# Minibinder variants against a bacterial C-deglycosylation enzyme beta subunit

The target was the beta subunit of a bacterial C-deglycosylation enzyme.

Target sequence: MLEKPCIQSRGFKNVEREGEIVGFQVNIRSLYYRGLWLSQLRPATVTVNGETYLVEQITWTINGVTYTQSEMAELGDVHWGLLEPATLTVAKEGGLESGSHEIEVNYTYSCSYFPPVADTVLGGTHKRTLILV

Starting minibinder sequence: QDLKELARDPELRMQLIDVLGEFVKEGDFARAARLLDALETVTFTEGDARDFARSAAGYYRRATPELKRRVRGLLADAKRDFPSVRPDVARALQ

Computed backbone of the complex, before any changes:
Amino acid sequence: MLEKPCIQSRGFKNVEREGEIVGFQVNIRSLYYRGLWLSQLRPATVTVNGETYLVEQITWTINGVTYTQSEMAELGDVHWGLLEPATLTVAKEGGLESGSHEIEVNYTYSCSYFPPVADTVLGGTHKRTLILV
Amino acid sequence: QDLKELARDPELRMQLIDVLGEFVKEGDFARAARLLDALETVTFTEGDARDFARSAAGYYRRATPELKRRVRGLLADAKRDFPSVRPDVARALQ
């Protein structure tokens, strides 16, 4: 069951590949009740304790499939639904230390059904203090 | 960072209560024990007690005998201190 806020406390952990910690992950839920097609999303940023990670350092995993943010921009036929958590994985050699972290996730999305000149971008920054155990 | 100190913050305490269940379900009993070390040092509010009991209903049967004993201790405190939580405690121990 998804927690009420955007940023989920469940699944916050370092990511290990070939025996080395190569980054960390945080789960988020969709902000829009109708869900979002991936091409509606603008590139997200993740900030930890005031340090902002680059768009290129972040991948999304939805329903077991992992996307770069540049790949997502081209996917008008892949949907991220209200009940489907997304995992944001942030490349960072050595990951994060155990303890509390101030996590900010910023992403925006287009919800316009109007001509391009009237396009509306919604969304924003979500903040939560999470514990890495 | 000291989990005992983090458990004194009500919002972070709720996270510790929630992730305890994840560790038990995954079989990470060492981390579950460390979380219980911290939770045993703080006084639960009624909301904490309710959340703890409801979370425990989802993982109690998967816990080791030692962890079950410790969870039962906190559940006993919860139902003693907060009669309104007794149905949730009973459900967790079924």

All structures and binding effects described here, however plausible, were computed and not measured.

## R31M/L35F

The first variant changed two residues in the binder's third helix. Arg31 and Leu35 both rested against the target's Val133, and Arg31 also hydrogen-bonded to its backbone. The pair underperformed the starting design by a wide margin in silico and was dropped. No reliable binding pose emerged. Methionine's inability to replace the hydrogen bond, crowding by phenylalanine, or both may have been responsible.

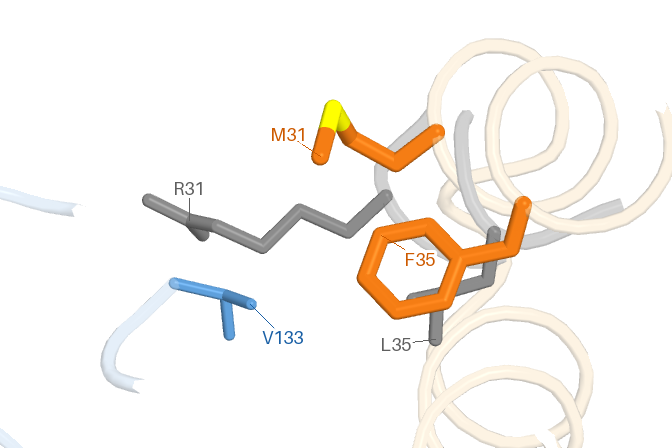
R31M/L35F near target Val133, with old side chains in gray, new ones in orange and target residues in blue. Throughout, dashed lines are the polar contacts of just the one model drawn; the text counts only contacts that most of the models share.

## L6A

Binder Leu6, which touched target Ile131 from the first helix, was shortened to alanine. Predicted affinity was essentially unchanged, and the starting sequence remained the working design. Ala6 still reached Ile131, suggesting that a long side chain was unnecessary here. Elsewhere, binder Glu11 gained a salt bridge to target Arg128, while binder Glu22 lost contact with target Arg10.

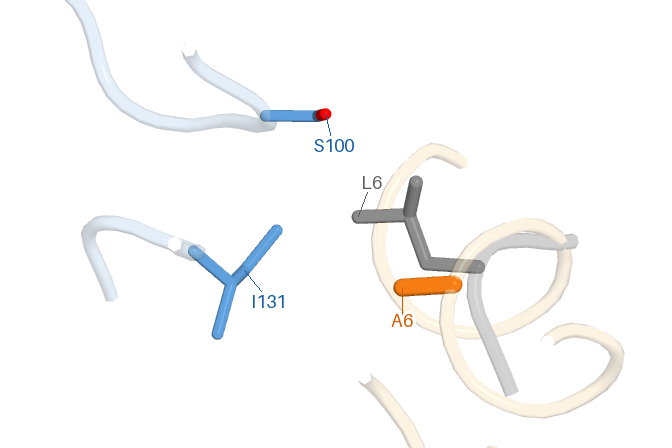
L6A with target Ser100 and Ile131.

## L12A

In the binder's second helix, Leu12 lay against the target strand at Thr129 and Ile131. Replacing it with alanine was expected to reduce affinity, so leucine stayed. The variant could not be placed on the target with confidence. A methyl group probably covered too little of the surface offered by these two branched side chains.

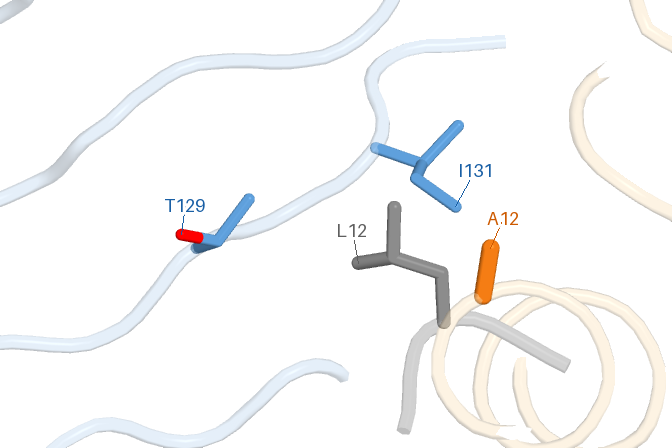
L12A with target Thr129 and Ile131.

## Q15L

Leucine replaced binder Gln15, a second-helix residue that contacted target Ser9 and Leu130 and hydrogen-bonded to the backbone of Thr129 and Ile131. In silico, this variant greatly underperformed the working design and was discarded. Its binding pose was uncertain. Leucine has no side-chain donor or acceptor, so it likely left the strand's backbone groups without polar partners.

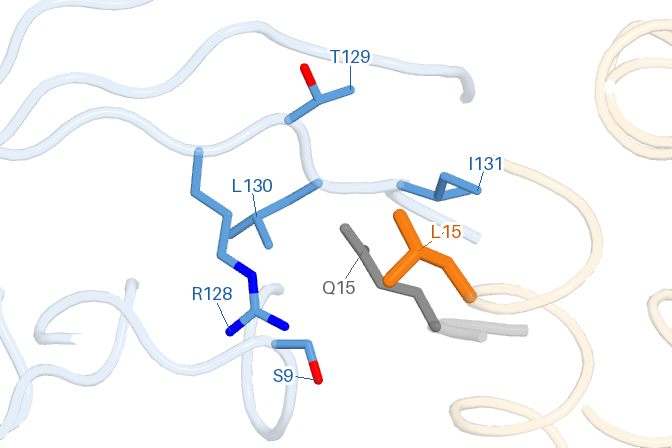
Q15L with target Ser9 and the stretch from Arg128 to Ile131.

## L6F/L12M

Two binder leucines were exchanged for other hydrophobic residues: Leu6, which touched target Ile131, and Leu12, which touched Thr129 and Ile131. The variant performed about as well as the working design in silico and was not adopted. Phe6 kept Ile131 and also reached target Gly99 and Ser100, while Met12 retained both of leucine's partners. Methionine apparently supplied the nonpolar bulk that alanine had lacked, at least alongside Phe6.

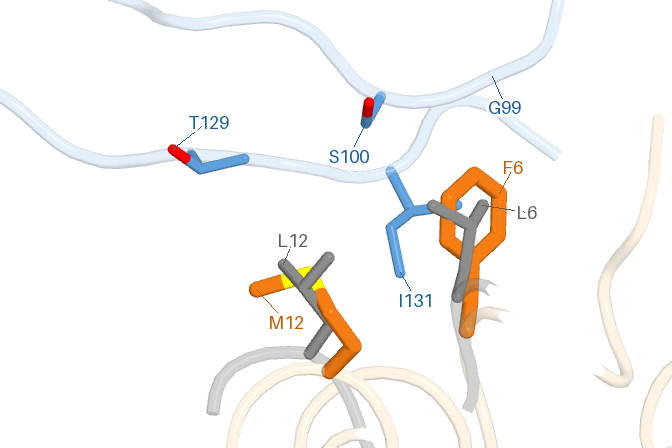
L6F/L12M with target Gly99, Ser100, Thr129 and Ile131.

## L16H

Binder Leu16, another second-helix residue resting on target Ile131, became histidine. The substitution was expected to enhance affinity greatly, and this variant became the working design. His16 still touched Ile131. Around it, binder Gln15 added a close contact with Ile131, and binder Leu6 traded Ile131 for target Gly99. The flat imidazole ring may have let the helix settle differently against the strand, but these modest shifts do not fully explain so large a gain.

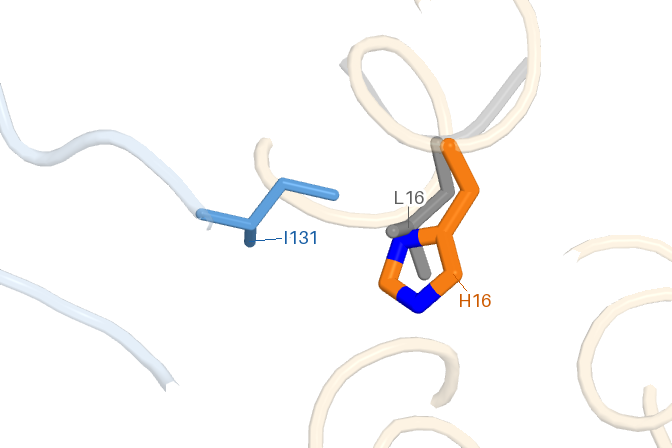
L16H with target Ile131.

## L3S

In the new working design, Leu3 of the binder's first helix contacted target Val133. With serine in its place, the design underperformed severely in silico, and Leu3 was retained. No dependable pose was obtained. The small polar side chain may have removed useful nonpolar contact or loosened the packing of the binder's own first helix.

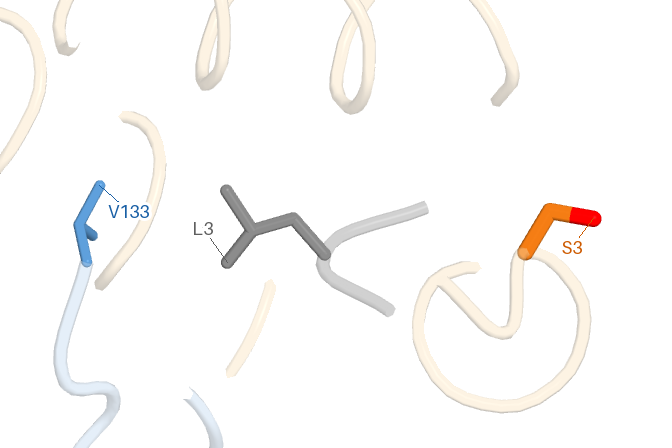
L3S near target Val133, with the variant superimposed on the earlier design's pose.

## L12K

This variant put lysine at binder position 12, where leucine still lay against target Thr129 and Ile131. The change was expected to reduce affinity sharply and was not kept. The complex could not be modelled with confidence. Since the similarly long methionine had been tolerated in L6F/L12M, the likely problem was the cost of placing a charge against a largely nonpolar patch.

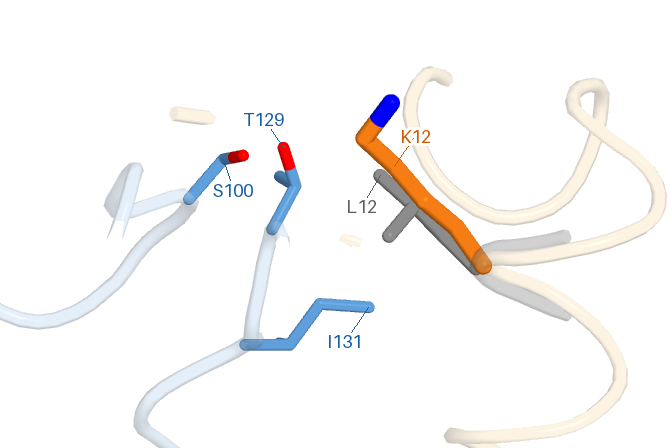
L12K with target Ser100, Thr129 and Ile131.

## D2S/K25E

Neither Asp2, in the binder's N-terminal loop, nor Lys25, in its second helix, had a consistent partner on the target. Changed together to serine and glutamate, they gave a variant that outperformed the working design in silico, and both were carried forward.

Glu25 formed a salt bridge with target Arg10, while Ser2 made no lasting contact. Binder Asp18 also came against Arg10, and binder Glu22 hydrogen-bonded to the backbone of target Gly11. The charge reversal plausibly drew the helix toward this basic loop, although its effect was not separated from that of D2S.

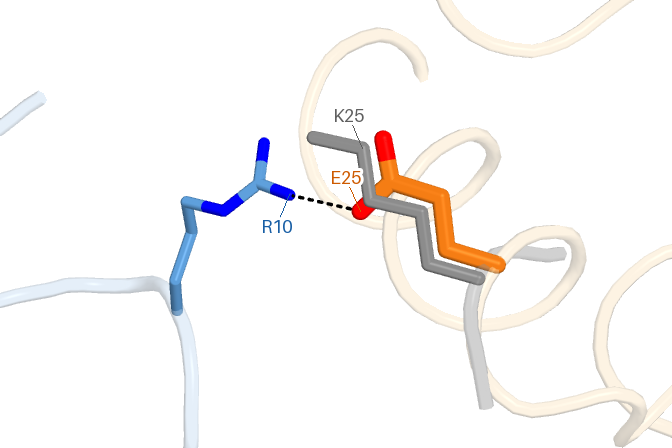
K25E with target Arg10.

## F23K

Phe23, in the binder's second helix, leaned on target Val133 and was replaced by lysine. This was expected to enhance affinity, and the substitution joined the working design.

Lys23 only grazed target Lys13 and Val133. Binder Glu11 gained a salt bridge to target Arg128, while the binder lost the Gln1 hydrogen bond to target Ser100 and the contacts of Leu3 with Val133 and Asp18 with Arg10. Removing the rigid ring may have allowed a better overall fit, as lysine's own contacts offer little explanation.

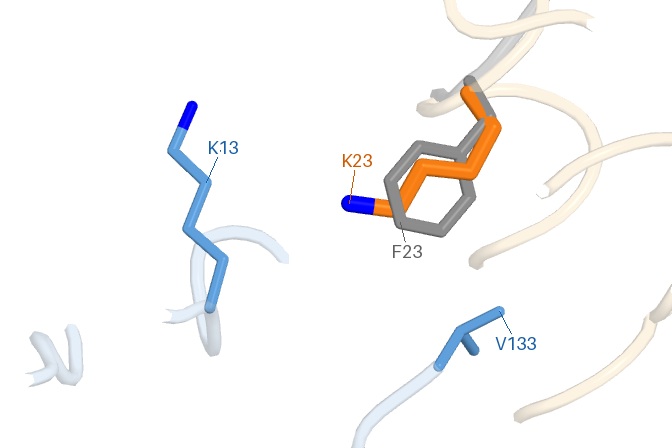
F23K with target Lys13 and Val133.

## Q15R

Arginine was tried in place of binder Gln15, which now touched target Ser9, Leu130 and Ile131 and still hydrogen-bonded to the backbone of Thr129 and Ile131. The variant underperformed in silico, so glutamine remained. Arg15 preserved the bond to Thr129 but lost the bond to Ile131 and the contact with Ser9. It also lay against target Arg128, whose salt bridge with binder Glu11 disappeared. Incomplete backbone pairing and repulsion between the arginines probably both contributed.

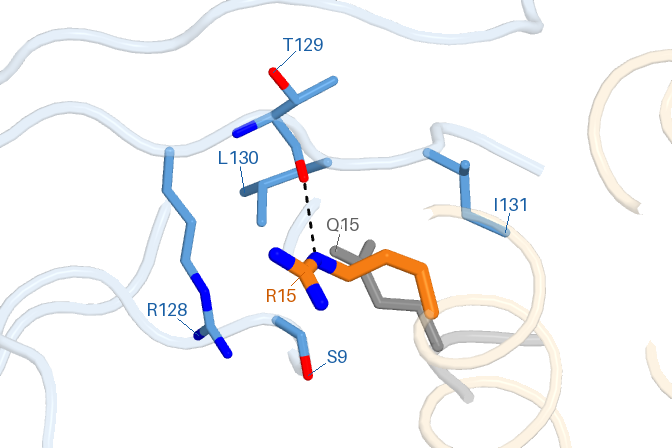
Q15R with target Ser9, Arg128, Thr129, Leu130 and Ile131.

## R34M/L35Y

In the binder's third helix, Arg34 only brushed target Val133, whereas Leu35 sat against it. Their replacement by methionine and tyrosine was expected to reduce affinity substantially, and neither was kept. Both new residues contacted Val133, but binder Gln15 and His16 no longer packed against target Ile131. The larger tyrosine may have displaced the second helix from its preferred position. That would agree with R31M/L35F, although neither aromatic substitution was tested alone.

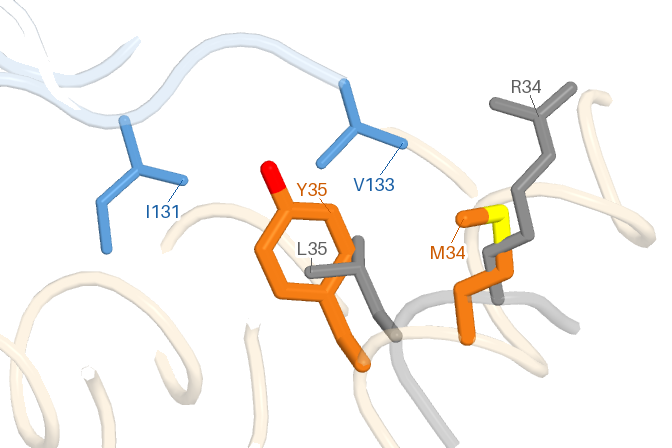
R34M/L35Y with target Ile131 and Val133.

## Q15R/R34A

Arginine again replaced binder Gln15, the partner of the target's Thr129 and Ile131 backbone, while alanine replaced binder Arg34 at the edge of target Val133. This combination underperformed the working design in silico and was set aside. Arg15 made the same contacts as in Q15R alone, including the approach to target Arg128, and Ala34 had no stable target contact. The resemblance suggests that position 15 accounted for most of the loss.

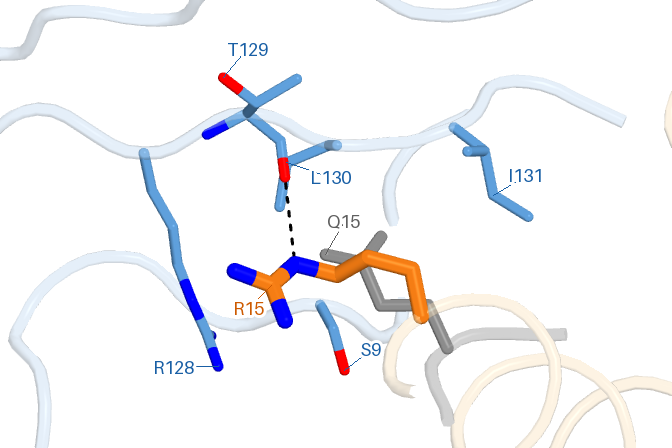
Q15R from the Q15R/R34A variant, with target Ser9 and Arg128 through Ile131.

## L35G

Glycine removed the side chain of binder Leu35, which had rested on target Val133. A large reduction in affinity was predicted, and leucine was kept. Gly35 made no consistent target contact. Binder Val19 and Lys23 closed in on Val133, while binder Leu6 left target Gly99 and Ser100. Lost hydrophobic contact is a likely cause, and glycine may also have destabilized the third helix.

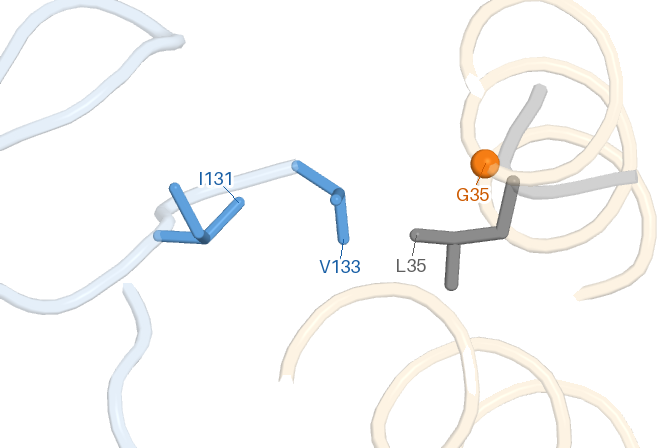
L35G with target Ile131 and Val133.

## V19I

Val19, in the binder's second helix, made only glancing contact with target Ser9 and Val133. Enlarging it to isoleucine left expected affinity about the same, and the working design kept valine. Ile19 reached target Ile131, and binder Leu3 regained contact with Val133. There appeared to be room for the extra carbon, but little to gain from filling it.

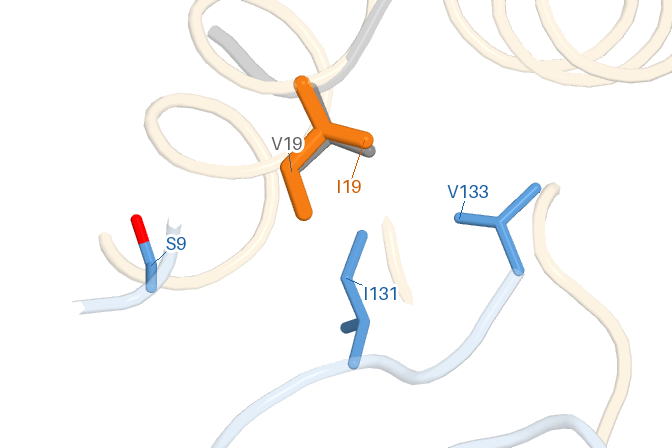
V19I with target Ser9, Ile131 and Val133.

## Q1S

The binder's first residue, Gln1, lightly touched target Gly99 and Ser100 and was changed to serine. The variant neither outperformed nor underperformed appreciably in silico and was not carried forward. Ser1 merely skimmed Gly99, as might be expected of a flexible terminus contributing little to the interface.

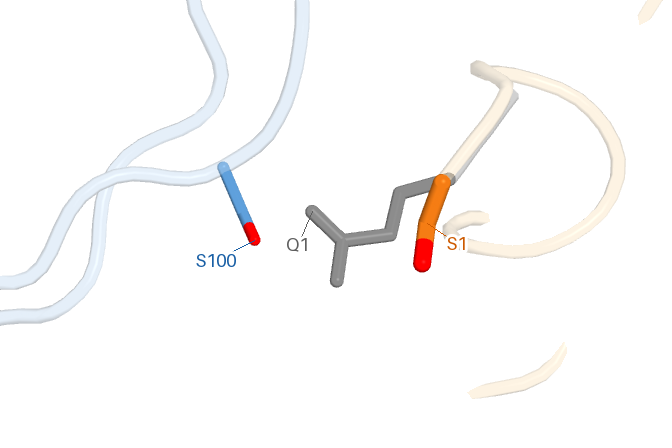
Q1S with target Ser100.

## Q1R

The same binder Gln1, on the fringe of target Gly99 and Ser100, was replaced by arginine. No meaningful change in affinity was expected, so glutamine stayed. Arg1 also made only faint contact with Gly99. Together with Q1S, this suggested that neither length nor positive charge mattered much here.

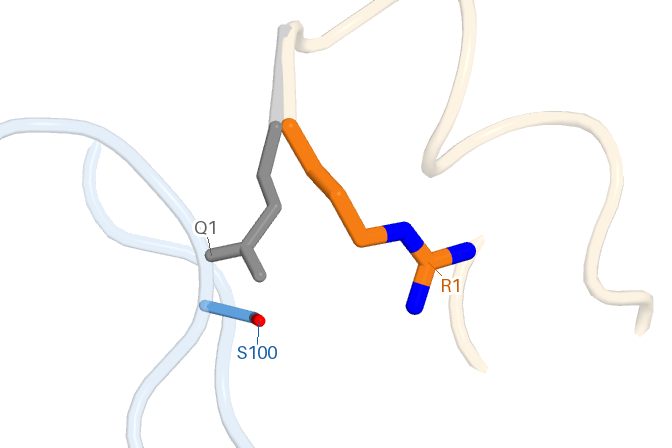
Q1R with target Ser100.

## R31L

Binder Arg31, which both lay against target Val133 and hydrogen-bonded to its backbone, became leucine. In silico the variant underperformed the working design, and arginine was retained. Leu31 still touched Val133 but could not form the hydrogen bond, which points to the polar interaction as arginine's advantage. Val133 ends the target sequence shown, so attraction to a terminal carboxylate might also have helped, though this would not apply if the natural chain continues.

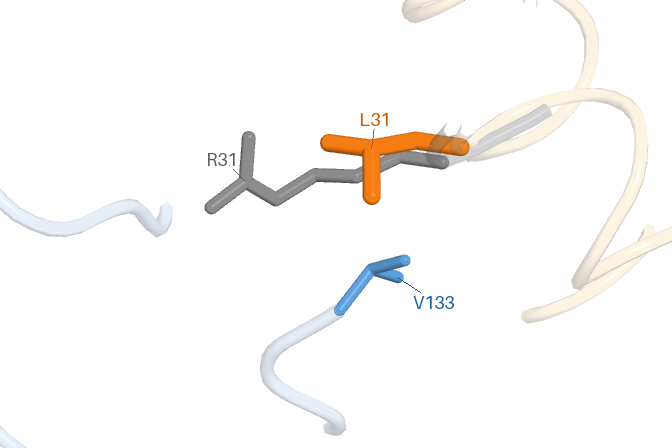
R31L with target Val133.

## D2S/L16H/F23K/K25E

The best design of the series combined L16H, D2S/K25E and F23K. It far outperformed the starting design in silico, and its interface was predicted with confidence.

Final sequence: QSLKELARDPELRMQHIDVLGEKVEEGDFARAARLLDALETVTFTEGDARDFARSAAGYYRRATPELKRRVRGLLADAKRDFPSVRPDVARALQ

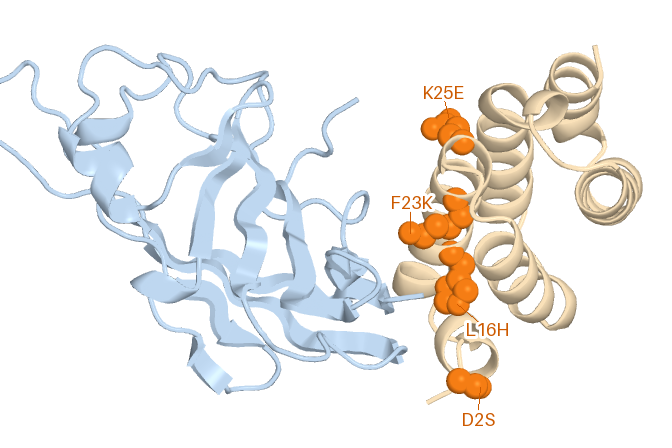
The whole final complex, with the target in pale blue, the binder in pale orange and the D2S/L16H/F23K/K25E side chains as orange spheres.

## What the target wants from a binder

The predictions favored a helix laid along the target strand from Thr129 to Ile131, meeting both its backbone and its side chains. Glutamine was preferred at binder position 15, probably because its amide can both donate and accept backbone hydrogen bonds. Position 12 called for a sizeable nonpolar residue such as leucine, with methionine tolerated alongside Phe6. At position 16, histidine was strongly preferred over leucine, for reasons the contacts left unclear.

Around target Val133, the predictions favored a hydrogen-bonding arginine at binder position 31 and a medium-sized aliphatic residue, leucine, at 35. Lysine did better than phenylalanine at position 23 despite making less contact. Leucine was strongly preferred over serine at position 3, although its Val133 contact was absent from the final model.

On the flanks, acidic binder residues suited the target's basic ones. In the final model, binder Glu11 paired with target Arg128 and binder Glu26 with target Lys13, while binder Glu22 met target Arg10 and the Gly11 backbone. Binder Glu25, introduced together with Ser2, fitted the same pattern. Binder positions 1, 6 and 19 tolerated the substitutions tried without a predicted benefit.

The predictions argued against alanine or lysine at binder position 12, leucine or arginine at 15, a nonpolar replacement at 31 and glycine at 35. Aromatic residues at 35 also appeared unfavorable, though that evidence came only from paired substitutions.